Engineer: The target is a DUF5678 domain-containing protein from unclassified Betaproteobacteria, possibly just one domain of it: MNPAQEAALGRLDASREMFFHEYPNQWIAVNANGTVRAAERFDLLARQPGVDPESFVFAFVRVGARA

The starting nanobody, numbered sequentially rather than by an antibody scheme, is: QVQLVESGGGLVQAGGSLRLSCAASGNIRNINIMGWYRQTPGSQRELVATIEASGGRYAGNTNYVDSVKGRFTISGDNAKNTVYLQMSSLKPEDTAVYYCNLADLSGEIGIANQYWGQGTQVTVSS

Backbone model:
């Protein structure tokens, strides 16, 4: 993971609660600038303009039966 | 801890065919997506095709970008942990470095650990 992606991971981790609330059960991509993209499928997310796989961190926001 | 080894690139005339291979090794967990990207100088890597794991191996849904639909086929061989990109009806605009990518959800907290091969050059001459 390169430095830009490490910074993006830090932003993602710092905002976990927001991602669970706003993007339940979606793929998200986050970069170091705080840009967020989302889609229901990985391929739909990865093909979006400007979603550079070398600068974004991808995650699936898994929200199950949380009591 | 995951390594990807690409092969099959080369020089081919327009209308020709090539098959790229990507062998994966290491600890690959339950849910993953494997795919091919390509890159020309001065541009970001762009998605070409994906194959999703179903039941823990490469047998799930396949998806393609519009520019390669009907010409490229992504497939997997679960016994070899290998993914292929069969490229047919090649055009000069398909000239690029092709990268194998694996997004493995076995990382912490739903984050996809991405792995890349070193790339293989495909050159399509007219």
């Amino acid at each position: 993971m390169n430095p830009a992606q490490e910074a993006a991971l830090g932003r993602l981790d710092a905002s976990r609660e927001m991602f669970f609330h706003e993007y339940p059960n979606q793929w998200i991509a986050v970069n170091a600038n705080g840009t967020v993209r989302a889609a229901e499928r990985f391929d739909l997310l990865a093909r979006q303009p400007g979603v550079d796989p070398e600068s974004f961190v991808f995650a699936f926001v898994r929200v199950g039966a949380r009591a | 801890q995951v390594q990807l080894v690409e092969s099959g690139g080369g020089l081919v005339q327009a209308g020709g065919s090539l098959r790229l291979s990507c062998a994966a090794s290491g600890n690959i967990r339950n849910i993953n997506i494997m795919g091919w990207y390509r890159q020309t100088p001065g541009s970001q890597r762009e998605l070409v095709a994906t194959i999703e794991a179903s039941g823990g191996r490469y047998a799930g849904n396949t998806n393609y970008v519009d520019s390669v639909k009907g010409r490229f086929t992504i497939s997997g061989d679960n016994a070899k942990n290998t993914v292929y990109l069969q490229m047919s009806s090649l055009k000069p605009e398909d000239t690029a470095v092709y990268y194998c990518n694996l997004a493995d959800l076995s990382g912490e907290i739903g984050i996809a650990n991405q792995y890349w091969g070193q790339g293989t050059q495909v050159t399509v001459s007219s």

Analyst: Every structure and outcome here is a computed prediction, not a laboratory measurement.

Engineer: The first mutant combines I33G in CDR1 with G110S and A112S in CDR3. How does it fare?

Analyst: Computed binding goes down sharply. In the starting design, the binder's Ile33 rests against the target's Trp27 and Phe42, while its Gly110 and Ala112 make backbone hydrogen bonds to the target's Phe60 and Phe58. The mutant has no reliable placement. Stripping away a hydrophobic side chain may hurt, but the three effects cannot be separated.

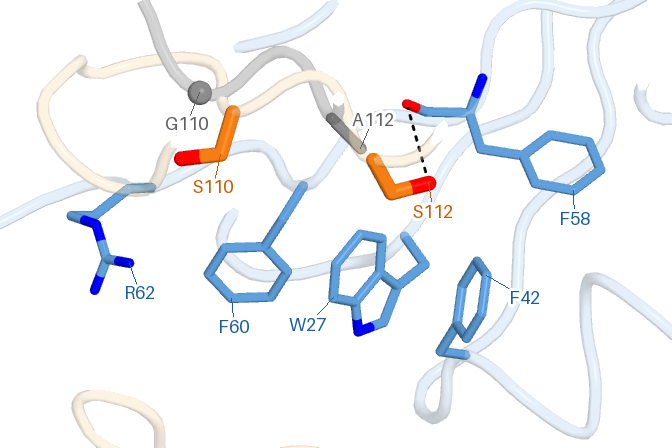
A112S and G110S near the target's Trp27, Phe42, Phe58 and Phe60, with old side chains gray, new ones orange and target residues blue. In every panel, a dashed line is a polar contact in that particular model; only those that persist from model to model count as bonds in the text.

Engineer: What about L105Q, I111Y and Q114V, all in CDR3?

Analyst: That comes out far behind in the prediction, with no dependable pose. The original residues touch the target's Trp27, its Leu9 and Leu12, and its Phe58, respectively. Polar glutamine or bulky tyrosine could disturb those nonpolar contacts.

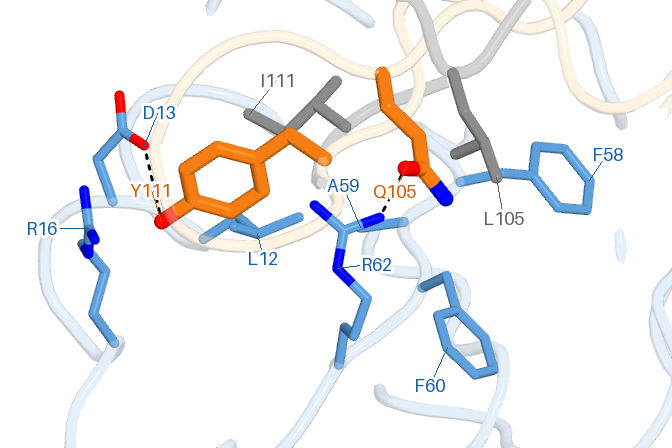
I111Y and L105Q with the target's Leu12, Phe58 and Phe60.

Engineer: And G110M with Q114N?

Analyst: Computed binding goes down. Met110 keeps the backbone bond and adds contact with the target's Phe60 and Arg62, but the shorter Asn114 only grazes Phe58. The binder's Asn63 also loses its hydrogen bond to the target's Arg41. The losses may outweigh the gains.

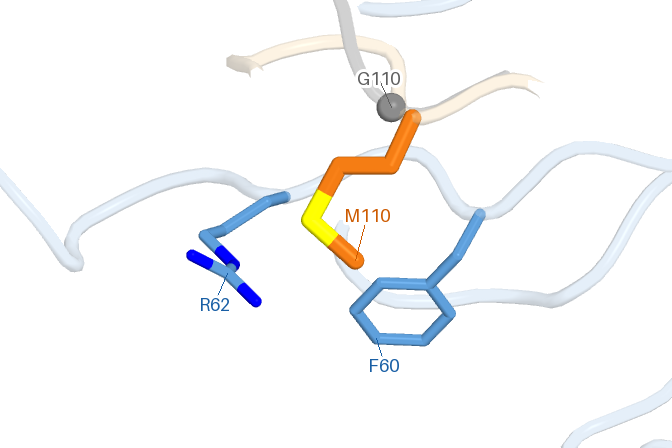
G110M beside the target's Phe60 and Arg62.

Engineer: Suppose we make I33Y and L105Y.

Analyst: The prediction puts that far behind, and the complex is unresolved. Both original side chains lie against the target's Trp27, so two tyrosines may overcrowd it.

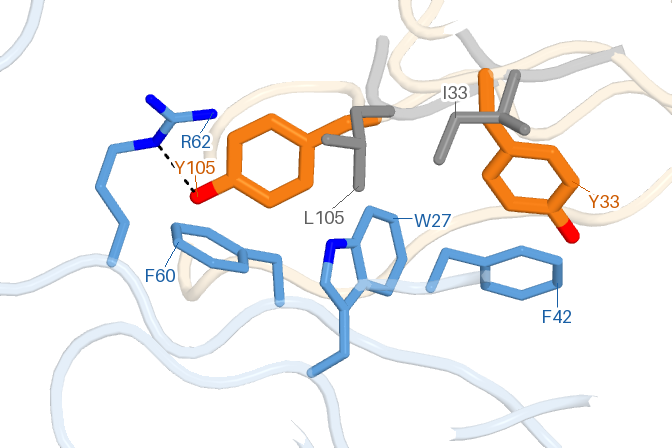
I33Y and L105Y near the target's Trp27 and Phe42.

Engineer: How about T50Y in CDR2, together with G110A?

Analyst: It comes out behind in the prediction. Tyr50 touches the target's Phe42 as threonine does, and Ala110 retains the backbone bond. Some packing appears elsewhere, but the binder's Asn63 again lets go of the target's Arg41. Neither substitution can be singled out.

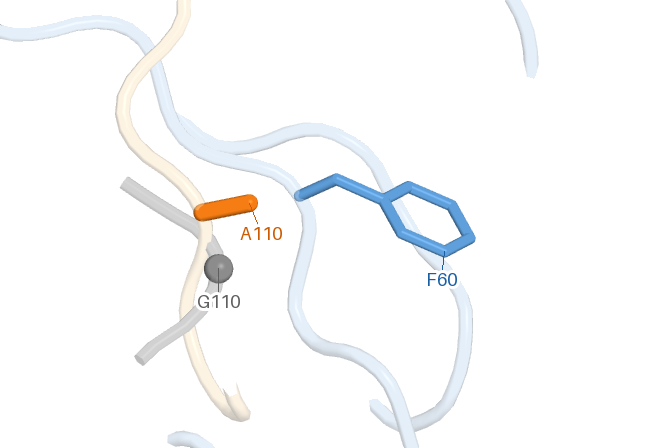
G110A next to the target's Phe60.

Engineer: What does G110L do alone?

Analyst: Computed binding goes down steeply. No trustworthy pose remains to show whether the backbone bond to the target's Phe60 survives. In this version of CDR3, glycine's flexibility or small size may help the loop settle.

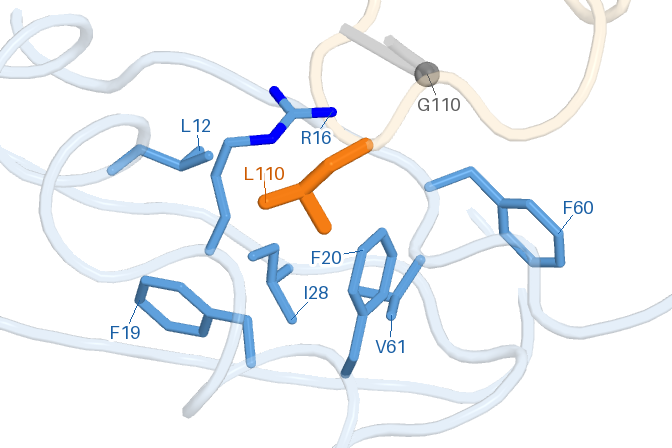
G110L with the target's Leu12, Phe20, Phe60 and Val61.

Engineer: And L105V?

Analyst: It is about level in the prediction. Valine still reaches the target's Trp27, so a smaller hydrophobic group seems sufficient. The binder's Glu108 gains a backbone bond to the target's Arg62, without clear benefit. We keep leucine.

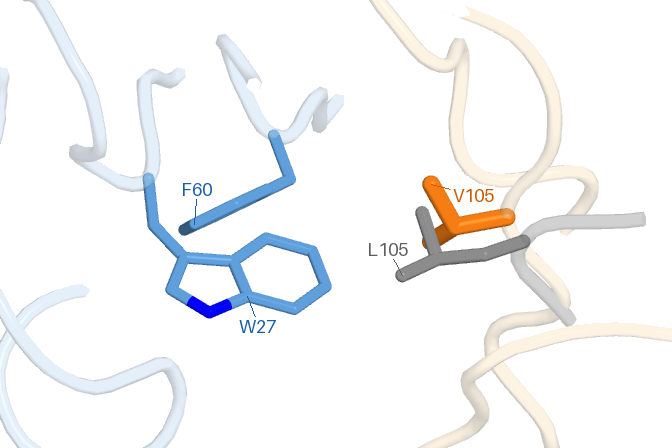
L105V beside the target's Trp27 and Phe60.

Engineer: Next is I111L with A112W.

Analyst: This pair comes out well behind in the prediction, without a credible docking position. Leucine reshapes the side chain facing the target's Leu9 and Leu12. Tryptophan adds much more bulk where alanine sits close against its Phe58, making it the likelier culprit, though that is an inference.

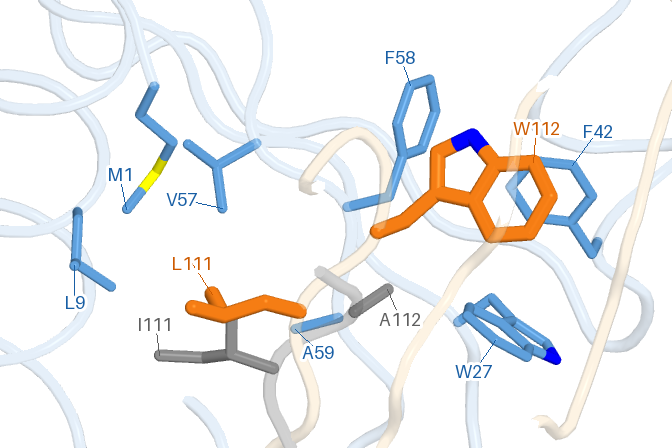
I111L and A112W with the target's Leu9, Trp27 and Phe58.

Engineer: What happens with G110P?

Analyst: Computed binding goes down. Proline retains a backbone bond with the target's Phe60 and adds side-chain contact there. Other hydrogen bonds form, while the one from the binder's Asn63 to the target's Arg41 disappears. Stiffening the loop may carry a cost, but the contacts don't settle it.

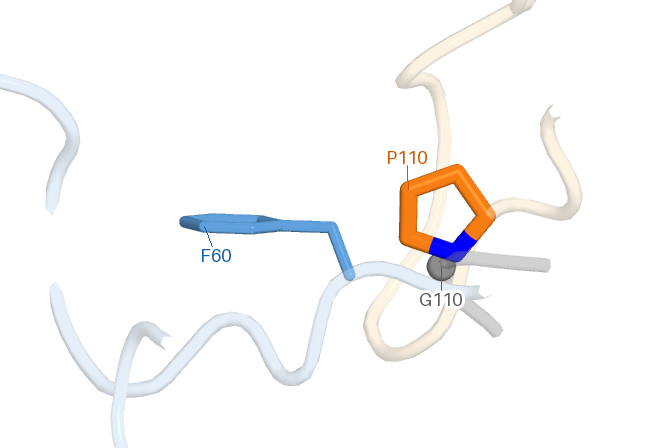
G110P against the target's Phe60.

Engineer: And A103L, in CDR3?

Analyst: Computed binding goes up by a large margin. Alanine and leucine both contact the target's Phe42, but the larger side chain probably covers that aromatic ring more fully and shields it from water. This becomes the working design.

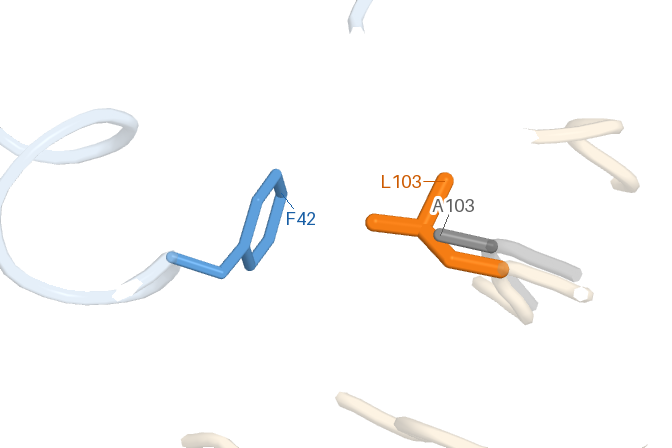
A103L beside the target's Phe42.

Engineer: On that background, what do I109M and G110L do?

Analyst: They come out ahead in the prediction, and both join the working design. Ile109 only brushes the target's Arg16, whereas flexible Met109 reaches Leu12, Arg16, Phe20, Ala59 and Val61, a mostly nonpolar patch. Leu110 keeps the backbone bond and lies against the target's Phe60 and Arg62. Since G110L alone fares badly in the starting design, its effect seems to depend on Met109, Leu103 or both.

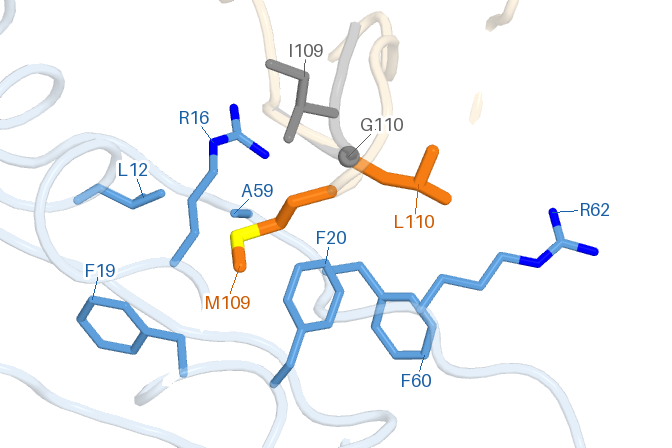
I109M and G110L with the target's Leu12, Arg16, Phe20, Phe60 and Arg62.

Engineer: Now L105I and Q114E?

Analyst: Computed binding goes down heavily. Ile105 still meets the target's Trp27. Glu114 hydrogen-bonds to the target's Gln5, but gives up glutamine's contact with Phe58 and its bond to the Pro53 backbone. Charged glutamate cannot donate a hydrogen bond as glutamine does, which may contribute.

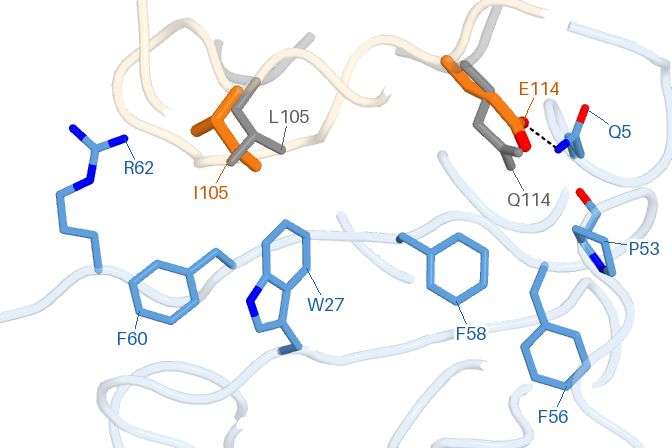
Q114E and L105I with the target's Gln5, Trp27, Pro53 and Phe58.

Engineer: What about M109R with A112V?

Analyst: In the prediction, it falls far behind. Arg109 holds none of methionine's contacts, plausibly because a charge suits that greasy patch poorly. Val112 keeps its backbone bond and also touches the target's Trp27 and Ala59, while the binder's Leu110 shifts from Phe60 and Arg62 toward Leu12, Ala59 and Val61.

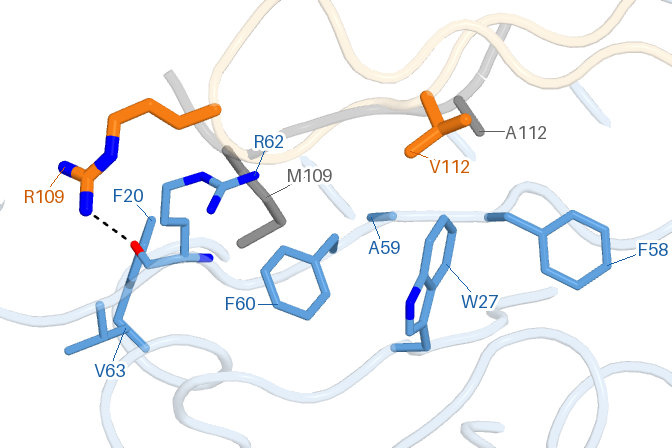
M109R and A112V with the target's Phe20, Trp27, Phe58 and Ala59.

Engineer: And T50F with A112G?

Analyst: Computed binding hardly moves. Phe50 adds the target's Asp43 to its Phe42 contact, and Gly112 loses alanine's packing on Phe58 but keeps the backbone bond. The binder's framework also gains hydrogen bonds to the target's Arg47. These changes may cancel, and the working design stays as it is.

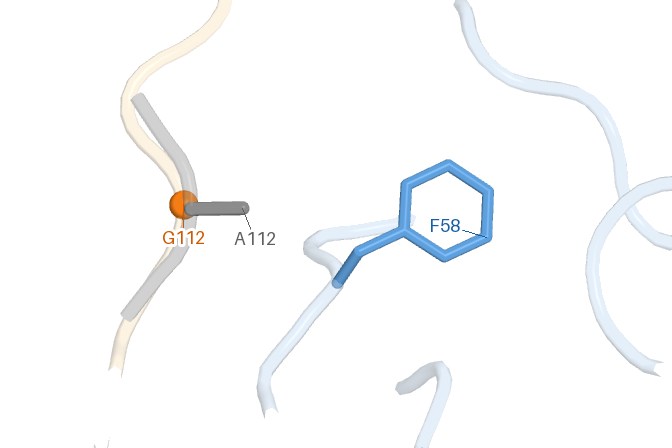
A112G next to the target's Phe58.

Engineer: How do T50N, L103R and L105I fare together?

Analyst: They come out a long way behind in the prediction, with no convincing pose. The original residues cover the target's Phe42 and Trp27. Replacing Leu103 with charged arginine is a likely liability on that aromatic surface, though this mutant doesn't isolate it.

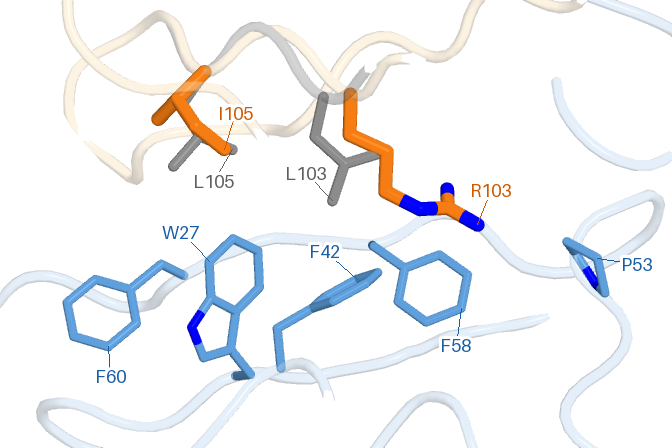
L103R and L105I near the target's Trp27 and Phe42.

Engineer: Consider I31L in CDR1, with N113R and Q114P in CDR3.

Analyst: Computed binding goes up, so all three enter the working design. Position 31 makes no lasting target contact either way. Arg113 skims the target's Met1, where asparagine touches nothing, and Pro114 trades glutamine's Pro53 and Phe58 contacts for Met1. The binder's Gly107 gains a hydrogen bond to the target's Arg62, and its Glu108 meets Phe20, although contacts with Arg16 and Leu12 weaken. Proline may favor a useful loop shape, but the credit belongs to the group.

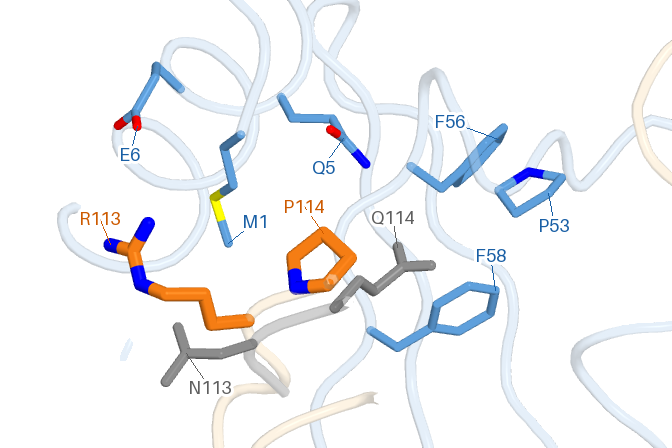
Q114P and N113R with the target's Met1, Pro53 and Phe58.

Engineer: What follows from I33T and P114N?

Analyst: A large drop in computed binding. The smaller, more polar Thr33 loses the target's Trp27 and scarcely reaches Phe42. Asn114 leaves the target's Met1 and only brushes Phe58. The new Gly107 and Glu108 contacts also vanish. Either substitution could be responsible.

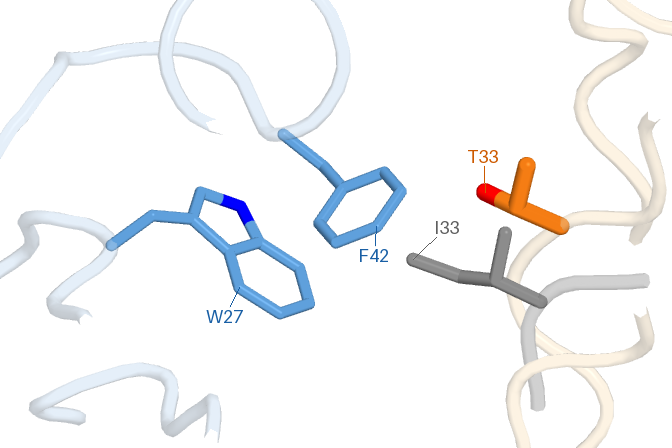
I33T beside the target's Trp27 and Phe42.

Engineer: And A112L alone?

Analyst: It comes out far behind in the prediction. Leu112 keeps the backbone bond to the target's Phe58 and extends to Trp27 and Phe42. However, the binder's Leu105 loses Trp27, and its Gly107 and Glu108 lose their contacts too. The extra bulk appears to displace its neighbors.

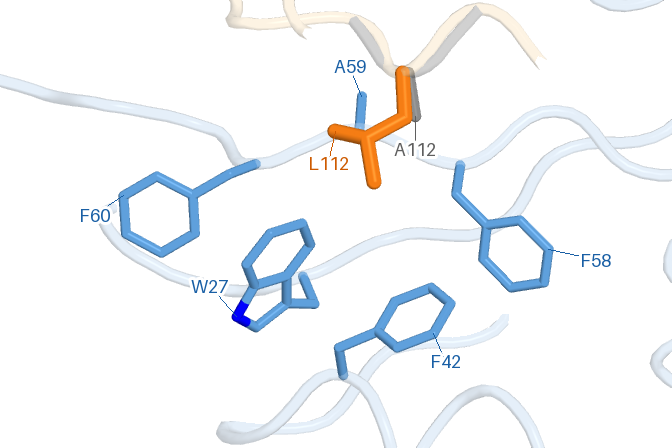
A112L among the target's Trp27, Phe42 and Phe58.

Engineer: Which design is best overall, and what does this target want?

Analyst: The working design with I31L, A103L, I109M, G110L, N113R and Q114P comes out far ahead of the start in the prediction, with a confidently modelled interface: QVQLVESGGGLVQAGGSLRLSCAASGNIRNLNIMGWYRQTPGSQRELVATIEASGGRYAGNTNYVDSVKGRFTISGDNAKNTVYLQMSSLKPEDTAVYYCNLLDLSGEMLIARPYWGQGTQVTVSS

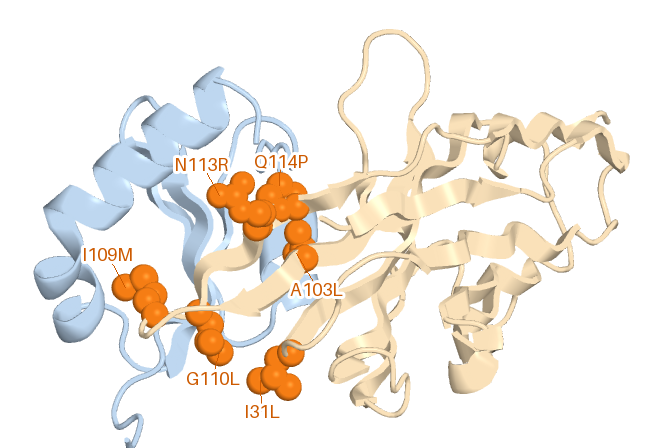
The final complex, with the target pale blue, the binder pale orange and side chains that differ from the start as orange spheres.

Analyst: The predictions favor aliphatic side chains over the target's Trp27 and Phe42: the binder's Ile33, Leu103, and leucine or valine at 105. They favor methionine at 109 for the patch around the target's Leu12 and Phe20, and retaining Ile111 against its Leu9.

The binder's positions 110 and 112 pair by backbone bonds with the target's strand at Phe60 and Phe58. Position 112 does best small, while leucine at 110 is favored only alongside Leu103 and Met109. Pro114 is favored in company with Leu31 and Arg113. The framework supplies further support, with Tyr37 and Trp116 on the target's Pro53, and salt bridges from Arg45 to its Glu54 and from Asp66 to its Arg47.

The clearest thing to avoid is bulk at 112. Combined substitutions also argue, less directly, against charge at 103 or 109, and against glycine, threonine or tyrosine at 33.